Engineer: The target is a CopG family ribbon-helix-helix protein from Sphingomonas.

Target sequence: MDTVDLPRGGGSQAISTKLDPEQLARFELAVASSGLSRAAFIRAAVLREMVVLRPYEPLMAQGLATLAAFRAAVRSGRAVDDALVHRLELLVGELHLLAEIELR

Starting minibinder: SFEALSPRHQDNLTQLMEIVEEQKEILASLKNPSPEDVEKVNAFIKEFEDNAKEILENDELTDKQIYKKLQEMLISQLKIALILRAEKEAERA

Predicted starting complex, target first:
Amino acid sequence: MDTVDLPRGGGSQAISTKLDPEQLARFELAVASSGLSRAAFIRAAVLREMVVLRPYEPLMAQGLATLAAFRAAVRSGRAVDDALVHRLELLVGELHLLAEIELR
Amino acid sequence: SFEALSPRHQDNLTQLMEIVEEQKEILASLKNPSPEDVEKVNAFIKEFEDNAKEILENDELTDKQIYKKLQEMLISQLKIALILRAEKEAERA
Repeated sequence: MDTVDLPRGGGSQAISTKLDPEQLARFELAVASSGLSRAAFIRAAVLREMVVLRPYEPLMAQGLATLAAFRAAVRSGRAVDDALVHRLELLVGELHLLAEIELR
Repeated sequence: SFEALSPRHQDNLTQLMEIVEEQKEILASLKNPSPEDVEKVNAFIKEFEDNAKEILENDELTDKQIYKKLQEMLISQLKIALILRAEKEAERA
């Protein structure tokens, strides 16, 4: 369904696309492996792609700042906070996705 | 060459290089790290250094290609950081 012709005040709208048989088979396998519903899987994938399109320079700055915080914690002898570890893992994922898209 | 890089690229590369040298020092300071973790960290350091060498030695790289290699270097460093944190936590136990 194409809904771009008349926005109605910003409620949610559906979009659609078509997959050829091979693409559909891979999609079905990925959804099954994810444990998500089809709709939840599609939403997550779309939102993840939107995150990857962020300007890479802010991601570089965020990465360097996070590494500096990790370095400061190690130098002080304090345990590295779980929130910092999660931020490192998130940044690795975001940068991997950005790198894969730019390779195309 | 370093001098051929834009000021932005010079700054990013300098910061990345300083951090990897500290990560090498942390690795060397571990008391009894698992051999698997040591091998993984050394592999990520090699990937980092290969990208840095290409940036410094290949003056034909475009601005986008340099950015991409700097991103790969950052990824390597983030992965190293996760391994070193896990090893330091194991030492504290």

Analyst: Every structure and binding outcome here comes from prediction, not measurement.

Engineer: What does p.Tyr67Ile + p.Ala81Ser, both in the binder's helix 3, do?

Analyst: Predicted affinity holds steady, so the starting design remains the template, the best so far on which each mutant is built. Isoleucine meets target Tyr56 as tyrosine does, and serine takes over alanine's contact with target Phe70.

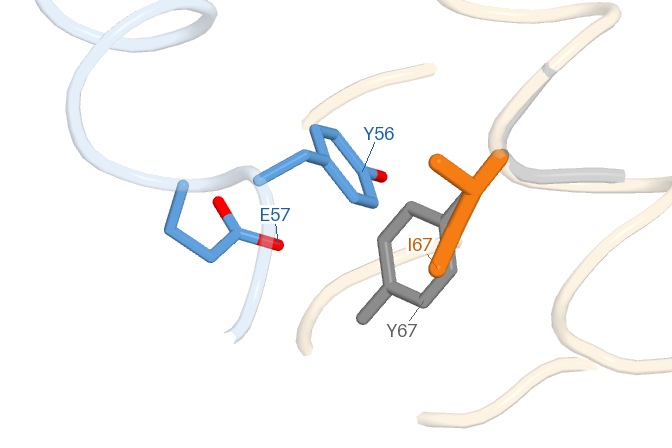
The p.Tyr67Ile swap, with the old side chain in gray, the new one in orange, and target Tyr56 and Glu57 in blue. Dashes in these pictures mark polar contacts in a single prediction; the text goes by what most predictions agree on, which may be fewer bonds.

Engineer: What about p.Ile19Val + p.Arg85His, in helices 1 and 3?

Analyst: The mutant is about level by the score, and the template stays. Binder position 19 trades target Leu67 for Arg71. Histidine keeps arginine's contacts with target Phe70, Val80 and Val85, but loses the salt bridge to Asp82 and the hydrogen bond to Val80's backbone. Those polar links may be dispensable, though the paired swap blurs the comparison.

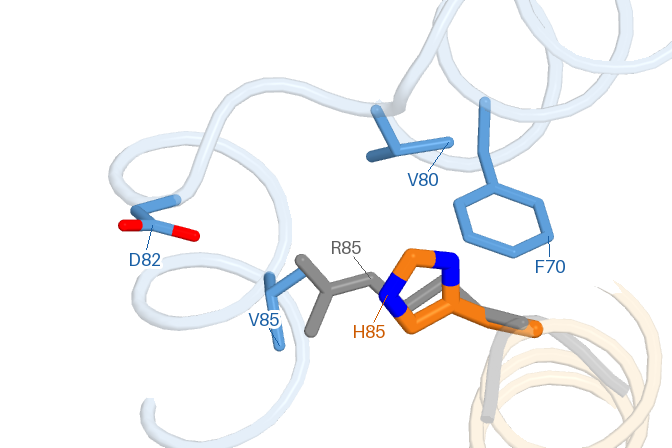
The p.Arg85His swap beside target Phe70, Val80, Asp82 and Val85.

Engineer: And p.Arg85Ile alone?

Analyst: Predicted affinity rises, and this mutant becomes the template. Isoleucine also gives up the polar links while resting against target Phe70, Val80 and Val85. Binder Ile26 and Leu84 now reach target Phe70, and binder Ala81 reaches target Leu88. A compact hydrocarbon side chain probably suits this nonpolar patch better than a long charged one.

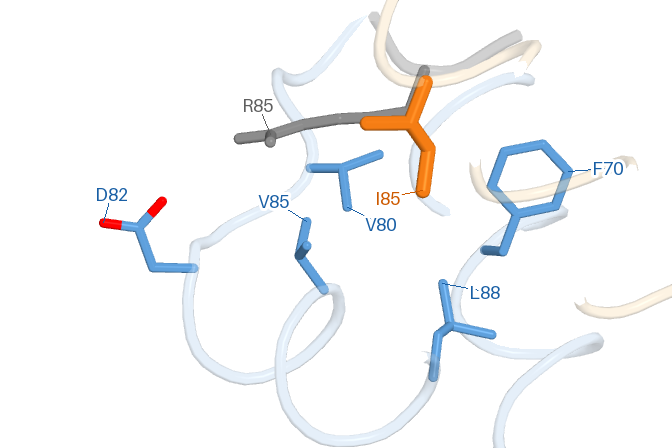
The p.Arg85Ile swap among target Phe70, Val80, Asp82, Val85 and Leu88.

Engineer: How does p.Leu78Tyr, midway along helix 3, fare?

Analyst: It brings a large predicted loss. Leucine sits among target Leu67, Leu91 and Val92, whereas the tyrosine mutant cannot be placed reliably on the target. Its rigid ring and hydroxyl may be too bulky and polar for that site.

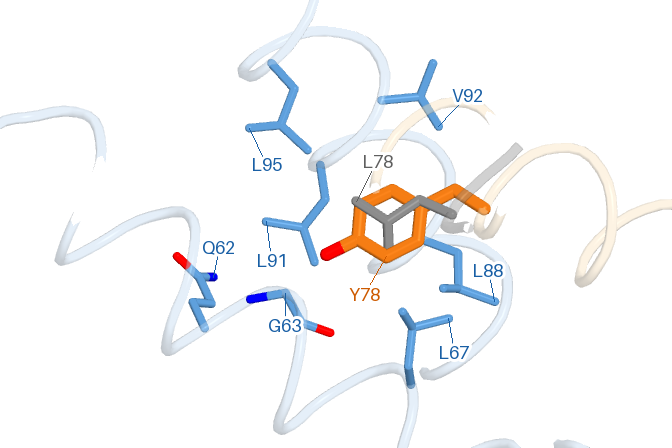
The p.Leu78Tyr swap with target Leu67, Leu91, Val92 and their neighbors.

Engineer: What happens with p.Met17Lys, in helix 1?

Analyst: Predicted affinity is essentially unchanged, and methionine stays. Neither side chain makes lasting contact with the target, which is probably why adding a charge matters little.

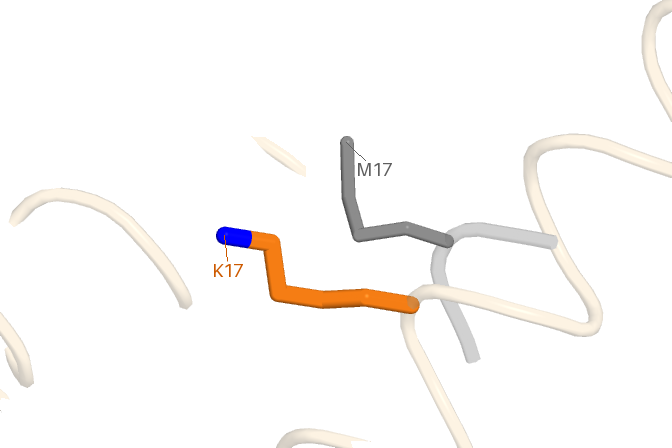
The p.Met17Lys swap, with no target residue near enough to draw.

Engineer: And p.Gln77Phe, in helix 3?

Analyst: This mutant is predicted to bind more weakly. Glutamine and phenylalanine both lie against target Leu67, so the contacts alone don't explain it. The ring could be too large here, even beside a hydrophobic partner.

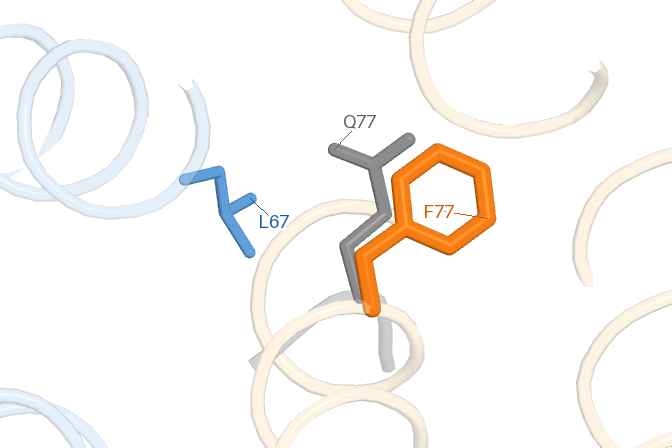
The p.Gln77Phe swap next to target Leu67.

Engineer: What does p.Gln77Ala do at the same position?

Analyst: It is superior by the score, so Ala77 joins Ile85 in the template. Alanine only grazes target Leu67, making less contact than glutamine. Taken with phenylalanine, this suggests that a small side chain lets the helices settle together more easily. Alanine's strong helical preference may also help.

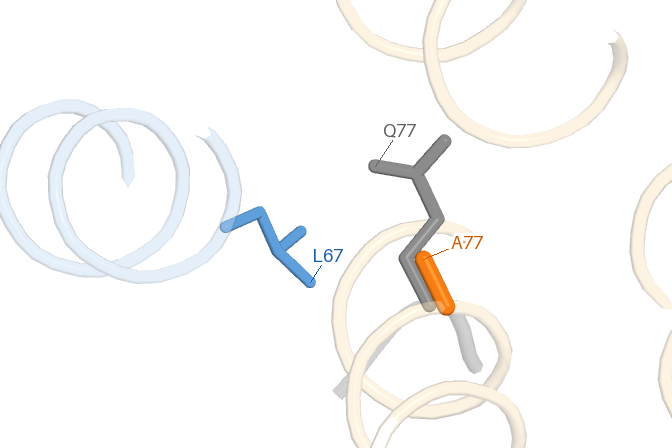
The p.Gln77Ala swap next to target Leu67.

Engineer: How about p.Ile85Lys?

Analyst: Predicted affinity falls, and isoleucine stays. Lysine still touches target Phe70, Val80 and Val85, and binder Glu22 gains packing against target Arg75, but binder Ile26 and Leu84 both lose target Phe70. As with arginine, a long charged side chain seems to leave this hydrophobic cluster less complete.

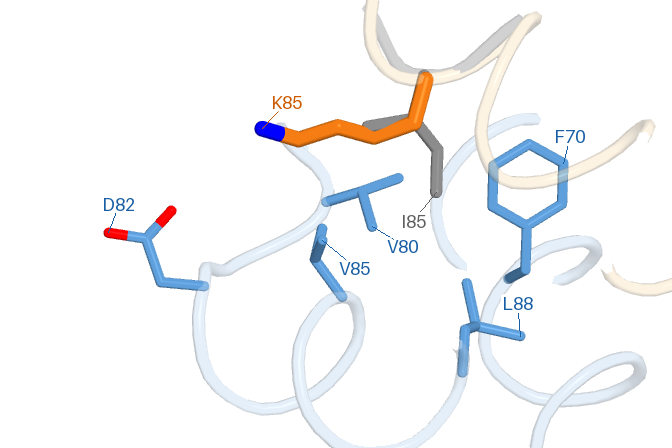
The p.Ile85Lys swap among target Phe70, Val80, Asp82, Val85 and Leu88.

Engineer: What comes of p.Leu78Arg?

Analyst: The mutant is far inferior by the score. It has no dependable bound arrangement to compare with leucine's fit against target Leu67, Leu91 and Val92. Burying a charged group among those hydrocarbon side chains would likely be costly.

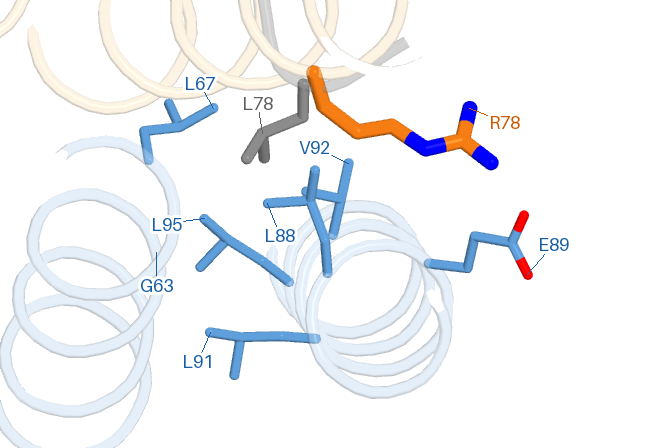
The p.Leu78Arg swap with target Leu67, Leu88, Glu89, Leu91, Val92 and Leu95.

Engineer: And p.Ala4Lys, in the loop near the binder's N terminus?

Analyst: There is no clear predicted gain or loss, so the template keeps alanine. Neither residue engages the target consistently, and the position appears to lie outside the interface.

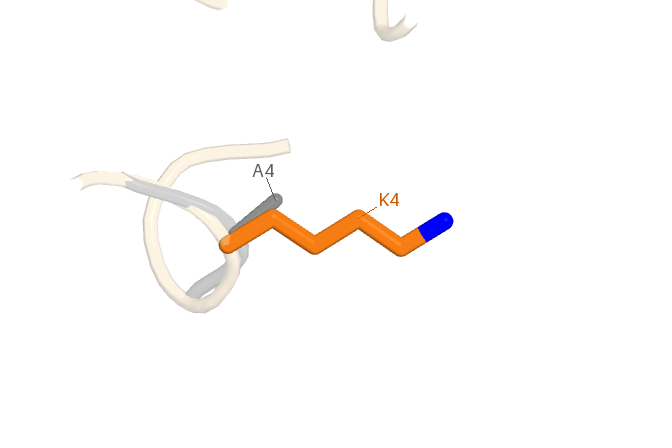
The p.Ala4Lys swap, with the old binder overlaid on the new pose and no target residue close enough to show.

Engineer: What about p.Leu82Ala, in helix 3?

Analyst: That gives a predicted loss. Leucine leans on target Leu88 and Glu89, while alanine scarcely reaches Leu88. Binder Leu78, a helical turn away, also loses target Leu91. The larger side chain probably both covers target surface and steadies its neighbor's fit.

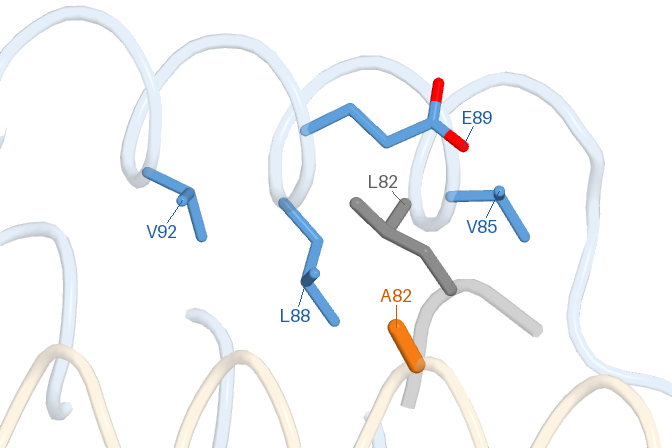
The p.Leu82Ala swap facing target Val85, Leu88, Glu89 and Val92.

Engineer: How does p.Leu78Val compare with the template?

Analyst: It is predicted to bind more weakly, though the drop is smaller than with tyrosine or arginine. Valine retains target Leu67, Leu91 and Val92 and adds Leu88, while binder Lys68 picks up target Leu103. These contacts don't account for the loss. Perhaps the shorter, beta-branched valine fills the space less well or supports the helix less.

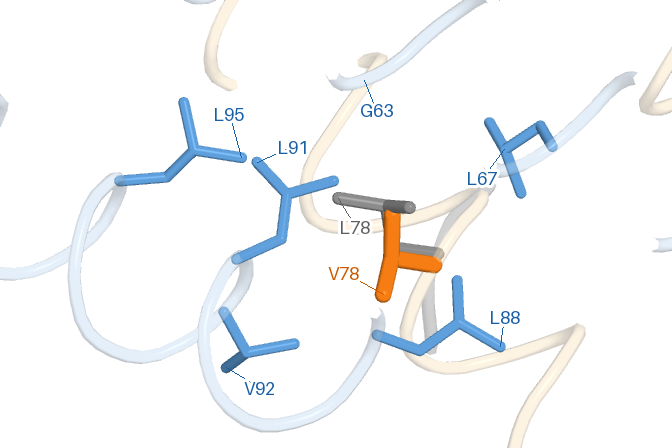
The p.Leu78Val swap amid target Gly63, Leu67, Leu88, Leu91, Val92 and Leu95.

Engineer: And p.Arg92Leu, at the end of helix 3?

Analyst: The two designs are comparable by the score, and arginine stays. In the current template it touches Ala79 in a target loop, whereas leucine finds no regular partner. That peripheral contact seems to contribute little.

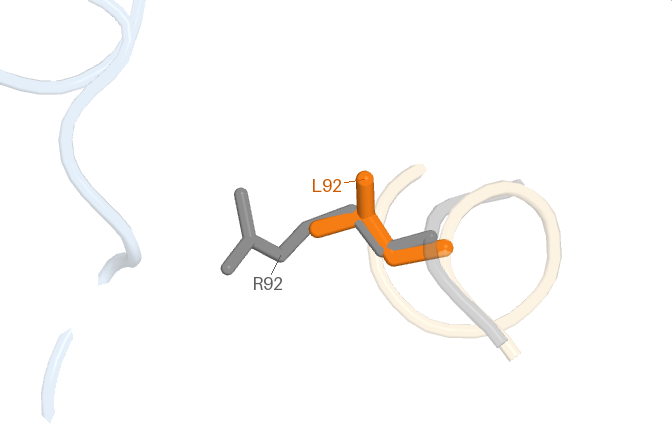
The p.Arg92Leu swap, with the old binder overlaid on the new pose and no target residue close enough to show.

Engineer: What does p.Ala81Leu do?

Analyst: Predicted affinity falls. Leucine keeps alanine's partners, target Phe70 and Leu88, and adds Leu67. Binder Ala77, Leu78 and Lys88 also gain contact with target Leu67, Leu88 and Val74, respectively. However, binder Ile26 and Leu84 come away from target Phe70, as they do with p.Ile85Lys. The added bulk may disturb packing around that ring by more than the new contacts repay.

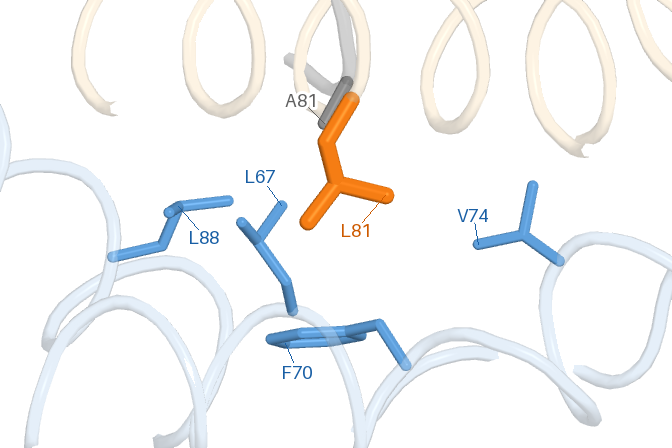
The p.Ala81Leu swap beside target Leu67, Phe70, Val74 and Leu88.

Engineer: How about p.Leu78Lys?

Analyst: Predicted affinity falls sharply. Leucine's contacts with target Leu67, Leu91 and Val92 give way to an uncertain placement of the binder. Lysine is slimmer than arginine, but it presumably faces the same cost of taking a charge out of water into a nonpolar site.

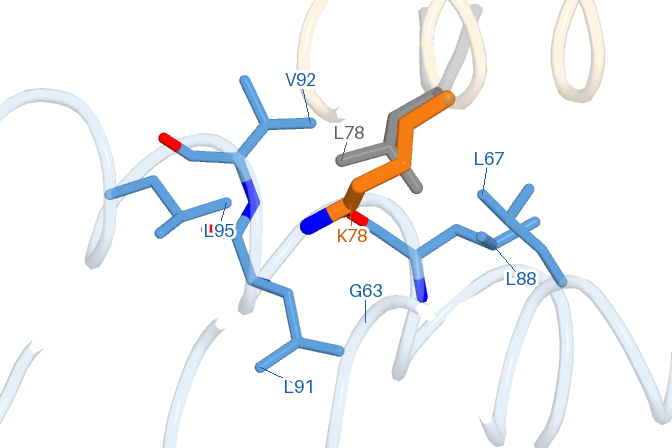
The p.Leu78Lys swap amid target Gly63, Leu67, Leu88, Leu91, Val92 and Leu95.

Engineer: What happens with p.Leu74Ile, in helix 3?

Analyst: It is inferior by the score, so leucine stays. Leucine spans target Met60, Gly63 and Leu95, but isoleucine holds only Met60. Binder Tyr67 and Leu70 gain target Met60, and binder Ala77 gains target Leu67, without making up the difference. Since the two side chains are isomers, shape is the likely cause: leucine branches farther from the backbone and may better reach the hollow over the target's glycine.

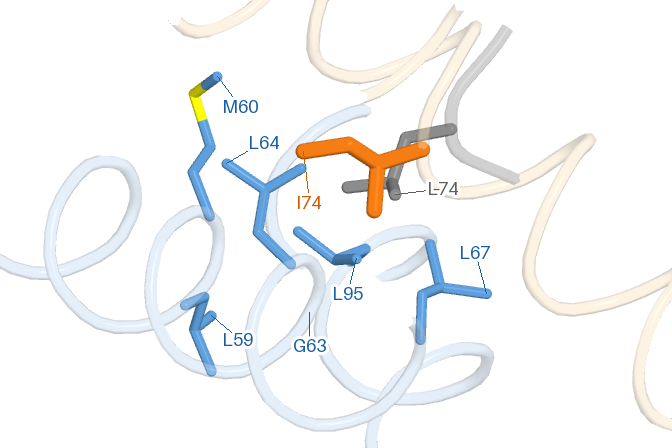
The p.Leu74Ile swap with target Met60, Gly63, Leu95 and their neighbors.

Engineer: And p.Tyr67Lys + p.Gln71Thr, early in helix 3?

Analyst: This mutant is predicted to bind much more tightly, and both swaps enter the template. In the preceding template, binder Tyr67 no longer has a stable partner, and Gln71 only brushes target Met60, Leu95, Leu98 and Glu102. Now lysine lies against target Tyr56 and Leu103, and threonine against target Leu95. Binder Lys64 and Lys68 also gain target Leu103.

The lysines' hydrocarbon stems may gather around that leucine while their charges stay in water, and the shorter threonine may allow a closer fit. Neither swap appears alone, so the gain belongs to the pair.

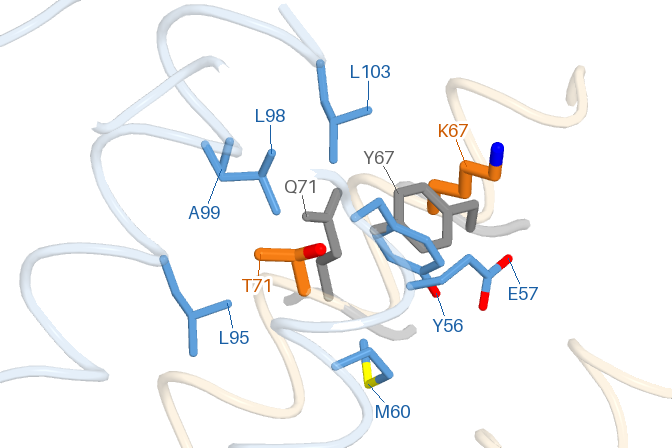
The p.Tyr67Lys + p.Gln71Thr swaps with target residues including Tyr56, Met60, Leu95, Leu98 and Leu103.

Engineer: What comes of p.Ala77Val?

Analyst: Predicted affinity stays about the same, and alanine is kept. Both residues just skim target Leu67. Binder Ile19 gains target Arg71, while binder Leu84 loses target Phe70. Valine favors helices less than alanine does, so its tolerance suggests that modest size matters more here than helical preference.

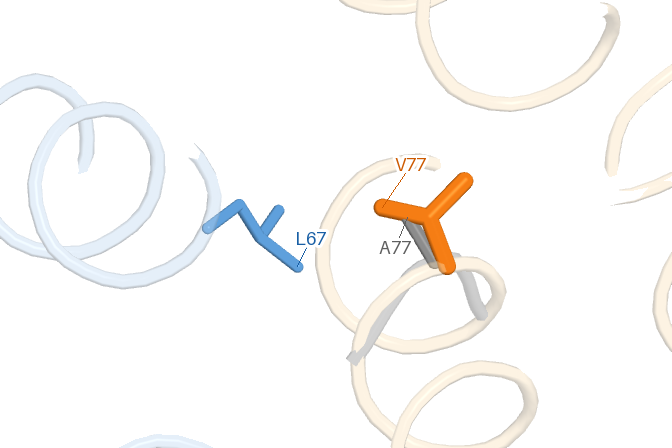
The p.Ala77Val swap next to target Leu67.

Engineer: Which design is best overall?

Analyst: The one carrying p.Tyr67Lys + p.Gln71Thr + p.Gln77Ala + p.Arg85Ile. It is predicted to bind far more tightly than the start, with a confidently modelled interface.

Final sequence: SFEALSPRHQDNLTQLMEIVEEQKEILASLKNPSPEDVEKVNAFIKEFEDNAKEILENDELTDKQIKKKLTEMLISALKIALILIAEKEAERA

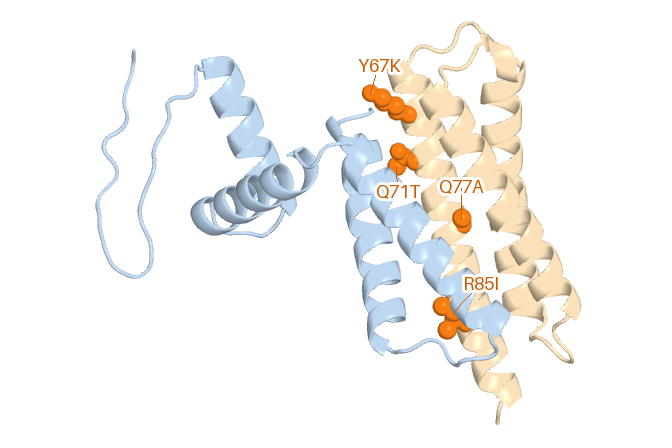
The whole final complex, with the target in pale blue, the binder in pale orange and the side chains that differ from the start as orange spheres.

Engineer: So what does this target want from a binder?

Analyst: The predictions favor a closely fitted hydrophobic face on helix 3. That means leucine at binder position 78 against target Leu67, Leu91 and Val92, leucine at 74 across target Met60, Gly63 and Leu95, and leucine at 82 against target Leu88 and Glu89. Isoleucine suits position 85, facing target Phe70, Val80 and Val85, while 77 and 81 do best kept small. Binder Lys67 and Thr71 are favored together, reaching target Tyr56, Leu103 and Leu95.

Helix 1 completes the modelled interface, with nonpolar contacts from binder Leu16, Ile19 and Ile26 and salt bridges from binder Arg8 to target Glu57 and binder Glu22 to target Arg71 and Arg75, though no mutant isolates their worth.

Above all, the predictions argue against a positive charge or tyrosine at binder position 78. They also disfavor beta-branched replacements at 74 and 78, bulk at 77 and 81, trimming 82 to alanine, and long charged side chains at 85.